Mutating a minibinder against a SnoaL-like protein

The binder covers a mixed surface on a SnoaL-like protein from Micromonosporaceae: a stretch of loop and short helix rich in hydrophobic side chains, and neighboring strands bearing aromatic and charged ones. The binder has 70 residues, forming three helices and a short C-terminal tail. All structures and binding outcomes here are computed predictions, not measurements.

Target sequence: METLTADRLAIADVVNRYFMAIDSRDWDRLRGCFTDDVEGIYEGVRVAGGIDRIMAFFTGRSPVRFPLEIVDLRASMHFIGNHFAEVTGDRAVAQTYAQAHLIDRPATGPRMRTRGLRYLDELVRVDGRWLISRREHVLDWMRRDELLVAPAAAD

Starting binder: GIDFSALSDEEFDRYLEAEARDYLERADDMTAEERRDQFEKFRDIILEHNPDLDPDDIDPVVAGFVFLSY

Structure prediction before any mutation:
């Protein structure tokens, strides 16, 4: 059954699956959140070229030798906040408030940043599933936080 | 300035790594406009050193690094 309520729940679920996938670095699940022709806009910069290029953005893997390895992200956790979606047939627009907690490992010990951000998403229904076709990411604010307890180091 | 097309790959990689580390130390205090300027700086020097690369293959990786958007 594809009611407006069911569609709104399914669209929110895509965003939650994205958060779970990115935080666990489950690249196959992350890829599954997007259409093949997805576009990204991050802080006003267009990231074109479809899913393969979006995945290069998330993984840092590309023919370009950029030193992504110097970012030592020990853990991340994204939380969904307010979420609203407008559905028109097989298309939707959505806005999500989120907080992202990023823990890196500088030489002086783990540090945490908290990012307040919004996603402005366009979605399409493909074979009964909602997928993100365009994502705009807007960083609204960020703060540094002191950690009293850090997550365990990965083996 | 520096002629990035004249650097060896090893020299360029060392330069880029040093600039990337410097950016990470300053990034939390930068405005959105300053971060976009840094994105364009990295994109431009990578393309100057690697003129045969497709900018569409450069932009996603540099944007991921500069904006740390997950």
């Amino acid at each position: 059954m594809e009611t407006l309520t069911a569609d709104r729940l399914a669209i929110a679920d895509v965003v939650n699956r994205y958060f779970m996938a990115i935080d666990s670095r489950d690249w196959d699940r992350l890829r599954g959140c997007f259409t093949d022709d997805v576009e990204g806009i991050y802080e006003g910069v267009r990231v074109a070229g479809g899913i393969d290029r979006i995945m290069a953005f998330f993984t840092g893997r590309s023919p370009v030798r950029f030193p992504l390895e110097i970012v030592d992200l020990r853990a991340s956790m994204h939380f969904i906040g307010n979420h609203f979606a407008e559905v028109t047939g097989d298309r939707a627009v959505a806005q999500t408030y989120a907080q992202a907690h990023l823990i890196d490992r500088p030489a002086t010990g783990p540090r945490m940043r908290t990012r307040g951000l919004r996603y402005l998403d366009e979605l399409v229904r493909v074979d009964g599933r909602w997928l993100i076709s365009r994502r705009e990411h807007v960083l609204d604010w960020m703060r540094r936080d002191e950690l009293l307890v850090a997550p365990a180091a990965a083996d | 300035g520096i002629d990035f097309s004249a650097l060896s790959d090893e020299e360029f990689d060392r330069y880029l790594e040093a600039e990337a580390r410097d950016y990470l130390e300053r990034a939390d205090d930068m405005t959105a406009e300053e971060r976009r300027d840094q994105f364009e700086k990295f994109r431009d020097i990578i393309l100057e050193h690697n003129p045969d690369l497709d900018p569409d293959d450069i932009d996603p990786v540099v944007a991921g690094f500069v904006f740390l958007s997950y």

Each variant is built on the parent sequence, the best design so far, and compared with it. Mutations always refer to the binder.

1. R36P+I46L+F65Y. In helix 2, Arg36 grazes the target and Ile46 packs against target Val64 and Phe66; in helix 3, Phe65 rests on target Phe66, Leu68, Ile70 and Val71. Predicted affinity decreases sharply, and the parent stays. No reliable pose emerges, so the cause is uncertain, though proline may disrupt helix 2 by removing a backbone hydrogen-bond donor.

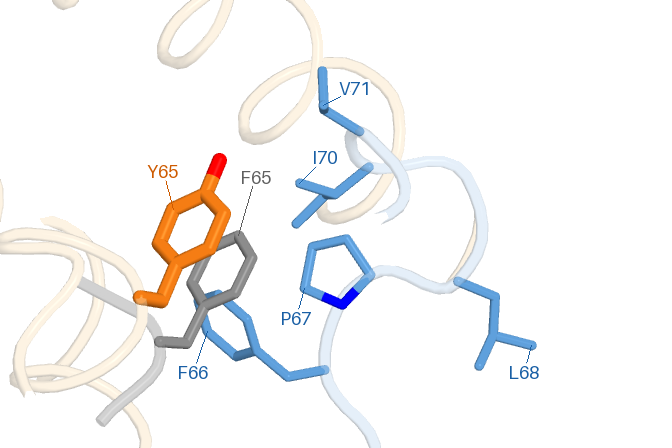
F65Y near target Phe66, Leu68, Ile70 and Val71, with the old side chain gray, the new one orange and target residues blue. These views use one predicted model apiece and draw its polar contacts as dashes; a bond that most other predictions lack is treated as absent in the text.

2. L53V+D57E. Leu53, in a binder loop, touches target Val64, while Asp57 in helix 3 forms a salt bridge with target Arg53. Predicted affinity is essentially unchanged, and neither mutation is kept. Both replacements preserve those contacts. Glu57 also reaches target Pro63, but binder Asp54 loses its salt bridge, perhaps an even trade.

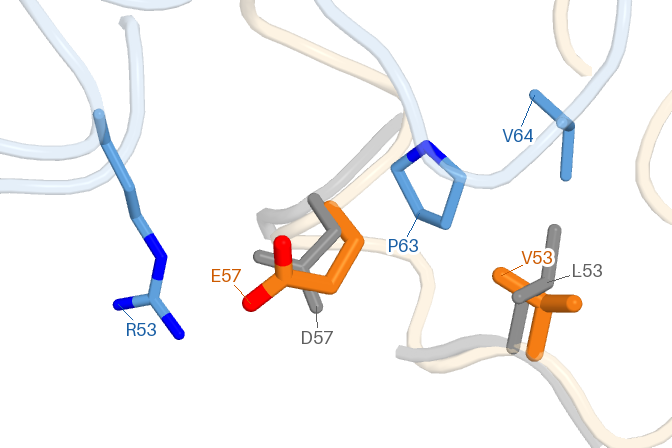
D57E and L53V beside target Arg53, Pro63 and Val64.

3. F67Y+L68R. Phe67, ending helix 3, lies against target Glu43 and Val45, and the tail's Leu68 touches target Val71. Predicted affinity increases, making this the parent sequence. Tyr67 keeps the Glu43 contact, while Arg68 forms a salt bridge with target Asp104 and a backbone hydrogen bond to target Arg113. The new charge pair plausibly outweighs the nearby positive charge of Arg113, although the mutations are not separated here.

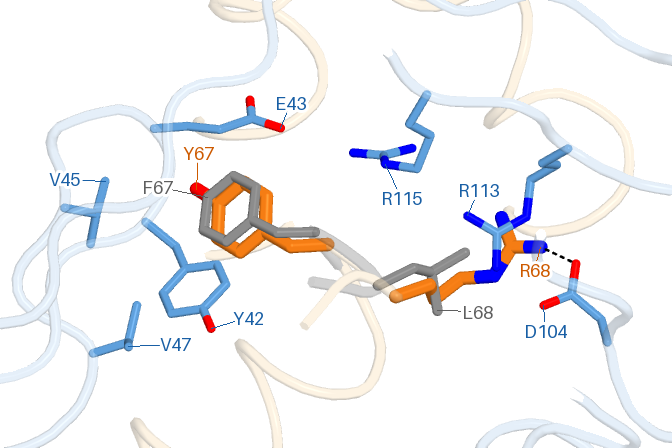
L68R and F67Y among target Glu43, Val45, Asp104, Arg113 and Arg115.

4. A20L+S69E. Ala20 in helix 1 has no stable contact; Ser69 in the tail hydrogen-bonds to target Arg115 and His137. The predicted effect is negative, so both are dropped. Leu20 reaches target Leu68, but Glu69 trades serine's partners for target Leu73 and Arg113, and binder Arg68 loses its bridge to target Asp104. The longer side chain may displace the tail.

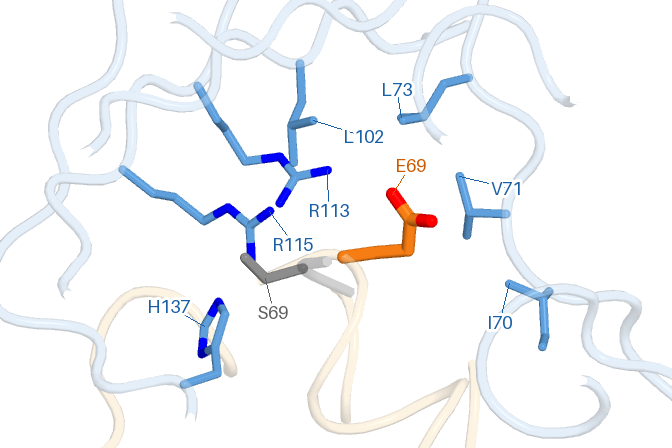
S69E with target Leu73, Arg113, Arg115 and His137.

5. R36L+P60A+S69D. Arg36 touches target Val45, Pro60 in helix 3 packs against target Arg53, Ala56 and Phe57, and Ser69 bonds to target Arg115 and His137. The result is a predicted gain, and all three join the parent sequence. Leu36 and Ala60 make less contact than their predecessors, but Asp69 forms a salt bridge with target Arg115 and nestles against Tyr42, Phe57 and His137. A short acid seems to suit this site despite nearby target Glu43, though the other mutations may contribute.

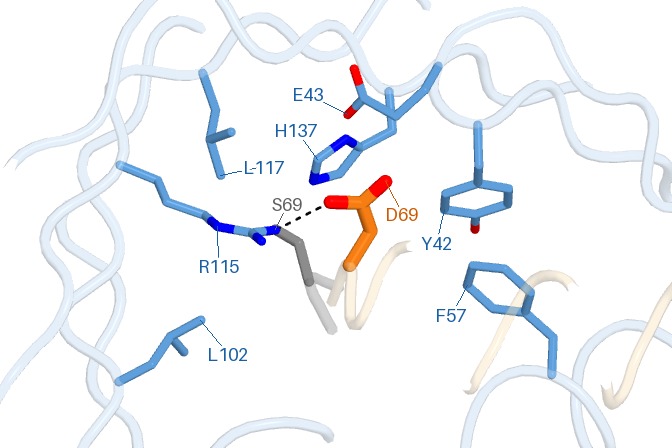
S69D among target Tyr42, Glu43, Phe57, Arg115 and His137.

6. E17L+R21D+L53I. In helix 1, Glu17 leans on target Pro67 and Arg21 on target Ile70; Leu53 touches target Val64. Predicted affinity decreases steeply, and the variant is discarded. Ile53 holds its contact, but Leu17 and Asp21 lose theirs, and binder Leu24 leaves target Ile70. Long charged side chains can pack through their carbon stems, and losing that packing may loosen helix 1.

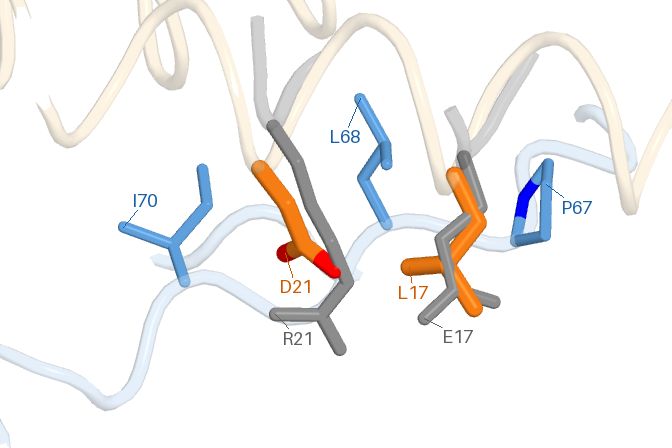
E17L and R21D opposite target Pro67, Leu68 and Ile70.

7. A63G+F65V. In helix 3, Ala63 touches target Phe57, and Phe65 spans the hydrophobic patch from target Phe66 to Val71. The predicted effect is neutral, leaving the parent in place. Gly63 makes only glancing contact and Val65 retains just target Phe66. New contacts, from binder Ala20 to target Phe66 and binder Asp28 to target Arg113, may compensate.

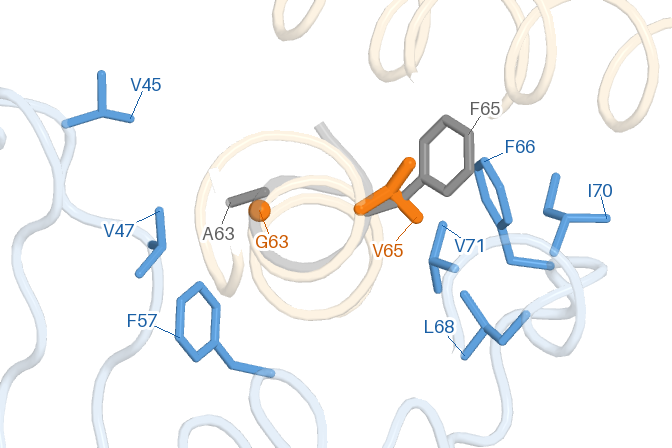
F65V and A63G with target Phe57, Phe66, Leu68, Ile70 and Val71.

8. A60G+F65H+Y70S. Ala60 touches target Arg53 and Phe65 covers the hydrophobic patch. The terminal Tyr70 packs against target Ile22, Leu73 and Leu102, with backbone hydrogen bonds to target Tyr18, His78 and Tyr119. A large predicted loss follows, and nothing is kept. All three replacements merely brush the target, and Ser70 lies away from tyrosine's site. Losing that anchor is a likely cause, but the helix 3 mutations could also matter.

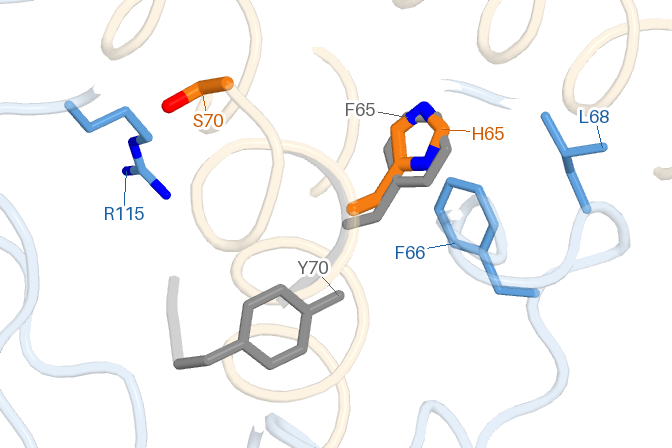
Y70S and F65H near target Phe66, Leu68 and Arg115, with the old binder laid onto the new pose.

9. A32S+A63G. Ala32 in helix 2 has no lasting contact, and Ala63 meets target Phe57. Predicted affinity holds level, so the parent remains. Ser32 adds a hydrogen bond to target Glu43, while Gly63 nearly loses touch and binder Val61 sheds some packing. These changes may cancel.

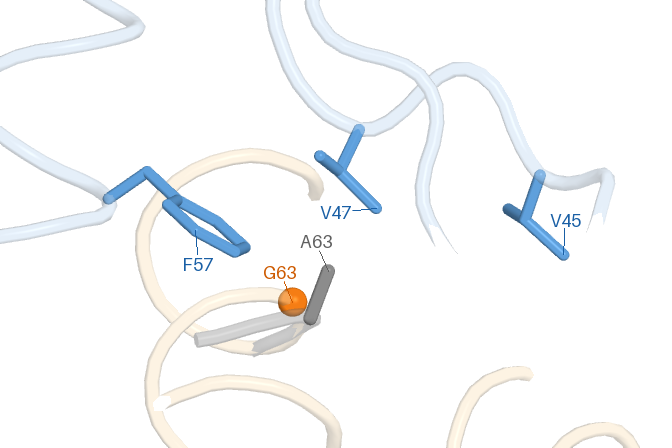
A63G facing target Val45, Val47 and Phe57.

10. R35Q+D54N+D69E. Arg35 in helix 2 skims target Leu139, the loop residue Asp54 pairs with target Arg53, and Asp69 pairs with target Arg115. The predicted effect is strongly negative, and the variant is set aside. Gln35 loses contact and neutral Asn54 gives up its salt bridge. Glu69 keeps its bridge but leaves target Phe57, and binder Tyr67 loses its backbone bond to target Arg115. Both the missing charge and a shifted tail could be responsible.

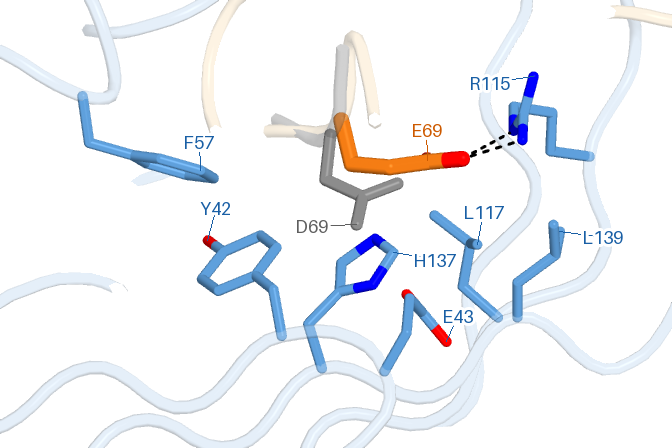
D69E among target Tyr42, Glu43, Phe57, Arg115 and His137.

11. D9E+F65H. Asp9 in helix 1 packs and pairs with target Arg65, and Phe65 sits on the hydrophobic patch. Predicted affinity decreases, so neither advances. Glu9 preserves the salt bridge, while His65 keeps target Phe66 and Leu68 but loses Ile70 and Val71. Since valine is tolerated here with even less contact, histidine's polarity is a likelier problem than its size.

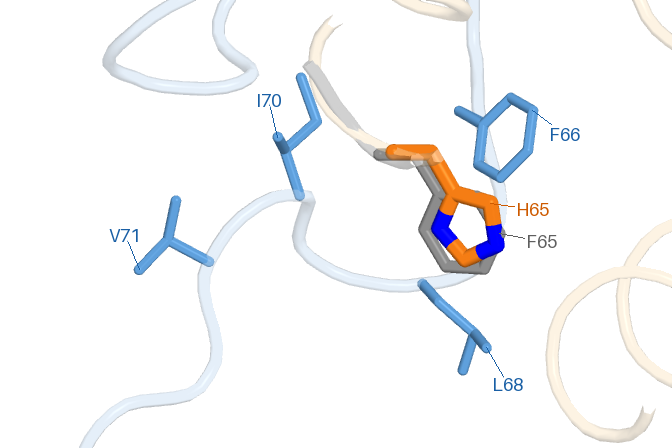
F65H against target Phe66, Leu68, Ile70 and Val71.

12. D9E+A60V+D69W. Asp9 pairs with target Arg65, Ala60 touches target Arg53, and Asp69 pairs with target Arg115. This gives a predicted loss, and the parent stands. Glu9 again holds its bridge, and Val60 adds packing on target Ala56 and Phe57. Trp69 lies against target Glu43, Arg115 and His137 but cannot form a salt bridge, suggesting that bulk is a poor substitute for the small acid.

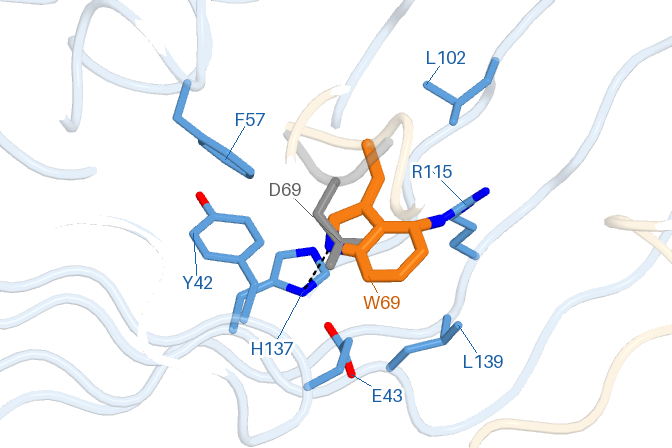
D69W beside target Glu43, Arg115 and His137.

13. L16M+L36F+V61A. Leu16 in helix 1 packs on target Phe66 and Pro67, and Leu36 grazes target Val45. Val61 in helix 3 fits among target Gly60, Ser62, Val64, Phe66 and Leu68. Predicted affinity decreases greatly, and none is retained. Met16 preserves its contacts and Phe36 packs on target Val45, but Ala61 reaches only target Val64. An underfilled hollow in the target loop is the most apparent explanation.

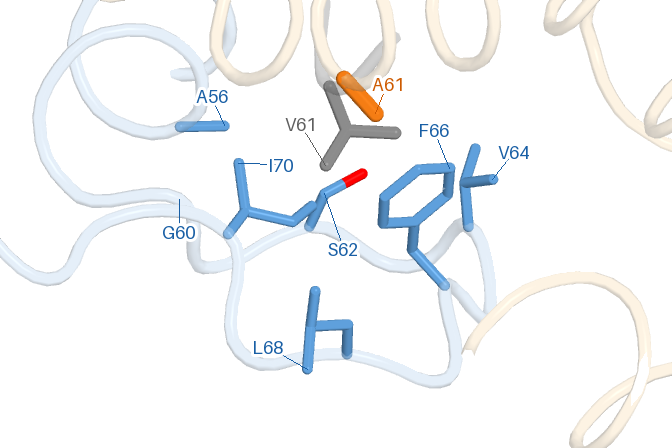
V61A surrounded by target Gly60, Ser62, Val64, Phe66 and Leu68.

14. F65V+Y67F. Phe65 covers the hydrophobic patch; Tyr67 packs on target Glu43 and Val45, with a backbone hydrogen bond to target Arg115. There is no clear predicted gain or loss, and the parent is unchanged. Phe67 reproduces tyrosine's contacts, and Val65 touches target Phe66 and Val71. Position 65 evidently can manage without a ring.

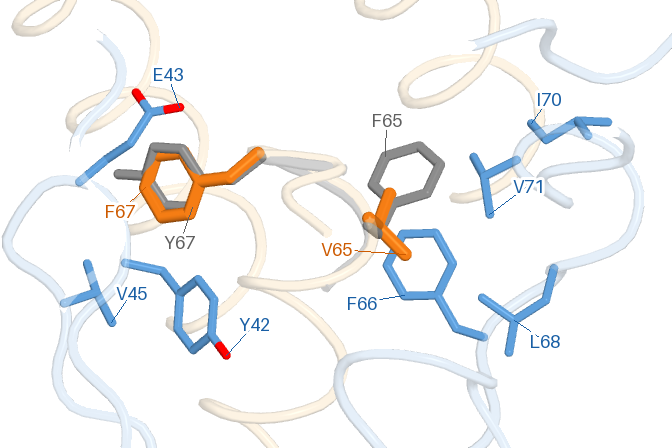
Y67F and F65V with target Glu43, Val45, Phe66 and Val71.

15. A20V+Y67F. Ala20 lightly touches target Pro67 and Ile70, and Tyr67 lies on target Glu43 and Val45. Predicted affinity stays about the same, so neither is adopted. Val20 packs against target Phe66 and Pro67, possibly offset by binder Phe42 leaving target Phe66. Phe67 again matches tyrosine.

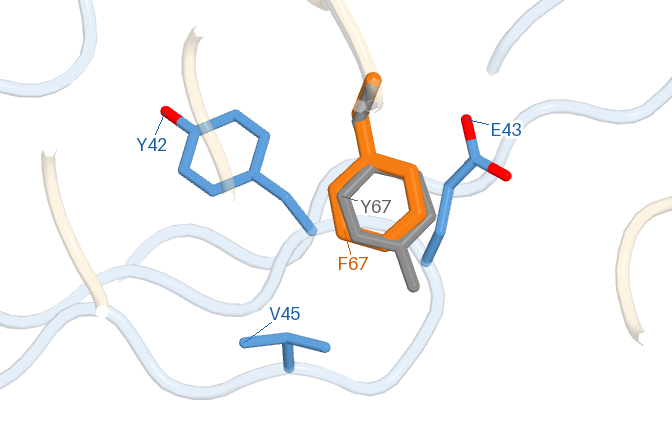
Y67F next to target Tyr42, Glu43 and Val45.

16. V66I+Y67F. Val66 in helix 3 has no steady partner, while Tyr67 contacts target Glu43, Val45 and Arg115. The predicted effect is negligible, and the parent carries on. Ile66 also stays clear of the target, and Phe67 keeps the same partners. The hydroxyl thus seems dispensable, pointing to L68R as the likelier source of the predicted gain in variant 3.

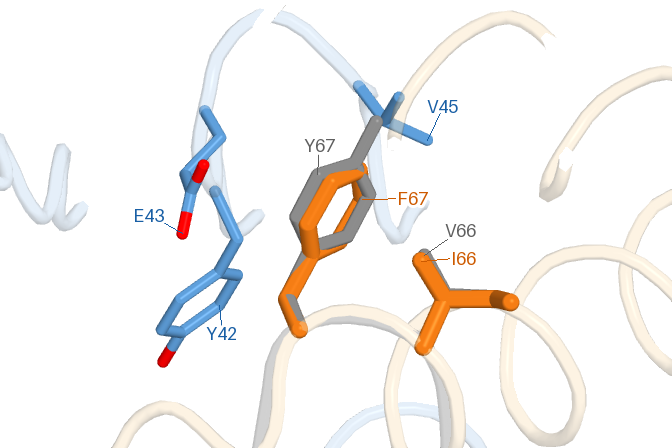
Y67F and V66I, shown with target Tyr42, Glu43 and Val45.

17. R21L+A60Y+F65L. Arg21 touches target Ile70, Ala60 touches target Arg53, and Phe65 lies across the hydrophobic patch. The predicted loss is large, and the variant is rejected. Leu21 keeps its contact and Tyr60 spreads over target Val47, Arg53, Ala56 and Phe57, but Leu65 holds only target Val71. Helix 1 also loses contacts with target Arg65, Pro67 and Val71. The bulky tyrosine may shift the binder, though its effect is not isolated.

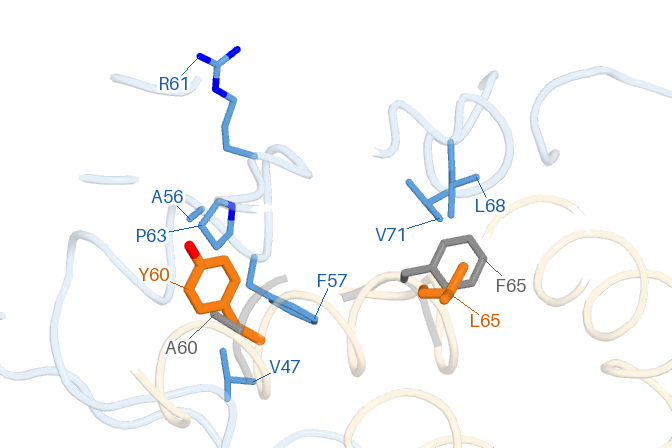
A60Y and F65L with target Val47, Ala56, Phe57 and Val71.

18. D13V+L53E+V61Q. Asp13 in helix 1 forms a salt bridge with target Arg65, Leu53 touches target Val64, and Val61 fills the hollow in the target loop. Predicted affinity decreases markedly, so the parent is retained. Val13 loses contact, Glu53 sets a charge against hydrophobic target Val64, and Gln61 touches only target Ser62. Each is a plausible mismatch, and their shares cannot be separated.

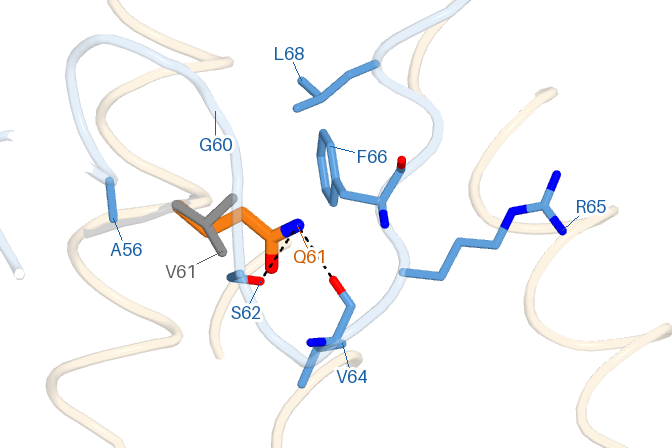
V61Q near target Ser62, Val64, Phe66 and Leu68.

19. E17L+Y67Q. Glu17 rests on target Pro67, and Tyr67 contacts target Glu43, Val45 and Arg115. The predicted effect is heavily negative, and both are left behind. Leu17 packs on target Pro67 and Ile70, whereas Gln67 only skims the strand surface and lacks the backbone bond to target Arg115. Losing the ring probably matters, but E17L also appears in variant 6 and may share the blame.

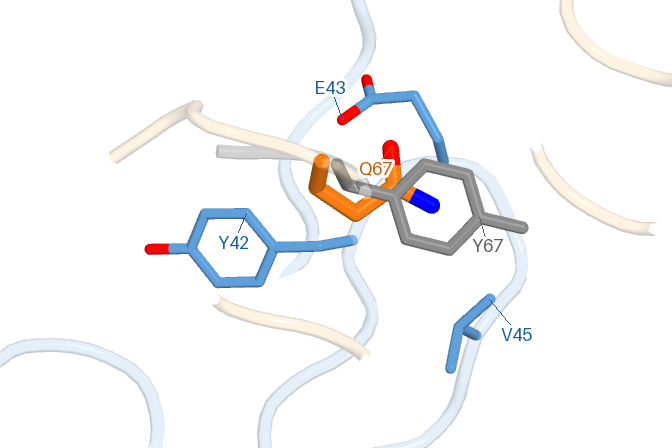
Y67Q beside target Tyr42, Glu43 and Val45.

The best design overall is variant 5, which carries R36L+P60A+F67Y+L68R+S69D relative to the start. Its modelled interface is confident, and its predicted gain over the starting binder is large.

Final binder: GIDFSALSDEEFDRYLEAEARDYLERADDMTAEERLDQFEKFRDIILEHNPDLDPDDIDAVVAGFVYRDY

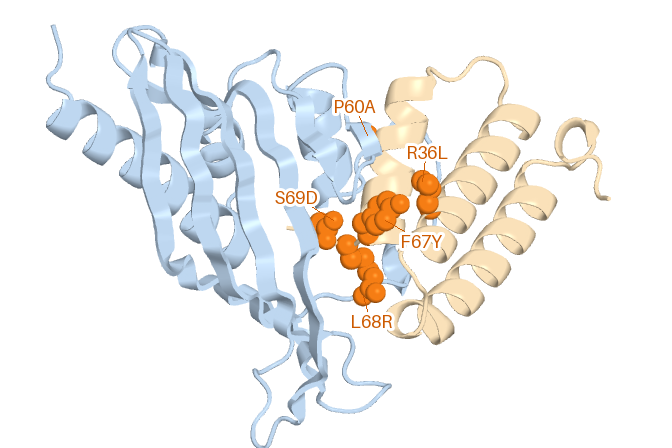
The final complex, with the target pale blue, the binder pale orange and side chains that differ from the start as orange spheres.

Against this target, the predictions favor hydrophobic cover for the stretch from target Val64 to Val71. Binder Val61 fills its hollow, position 65 accepts phenylalanine or valine, and binder Leu16, Leu24, Phe42, Ile46 and Leu53 pack around them. Binder position 67 suits an aromatic ring, either phenylalanine or tyrosine, over target Glu43 and Val45.

In the tail, the predictions favor Arg68 opposite target Asp104, a short acid at position 69 opposite target Arg115, and Tyr70 anchored against target Ile22, Leu73 and Leu102. Binder Asp9 and Asp13 complement target Arg65, while binder Asp54 and Asp57 complement target Arg53.

The changes to avoid are inferred from combined mutations with predicted losses: proline within helix 2, alanine or glutamine at binder position 61, polar rings at 65, large side chains at 60 or 69, loss of the rings at 67 or 70, replacement of binder Glu17 or Arg21, and removal of the acids that pair with the target's arginines.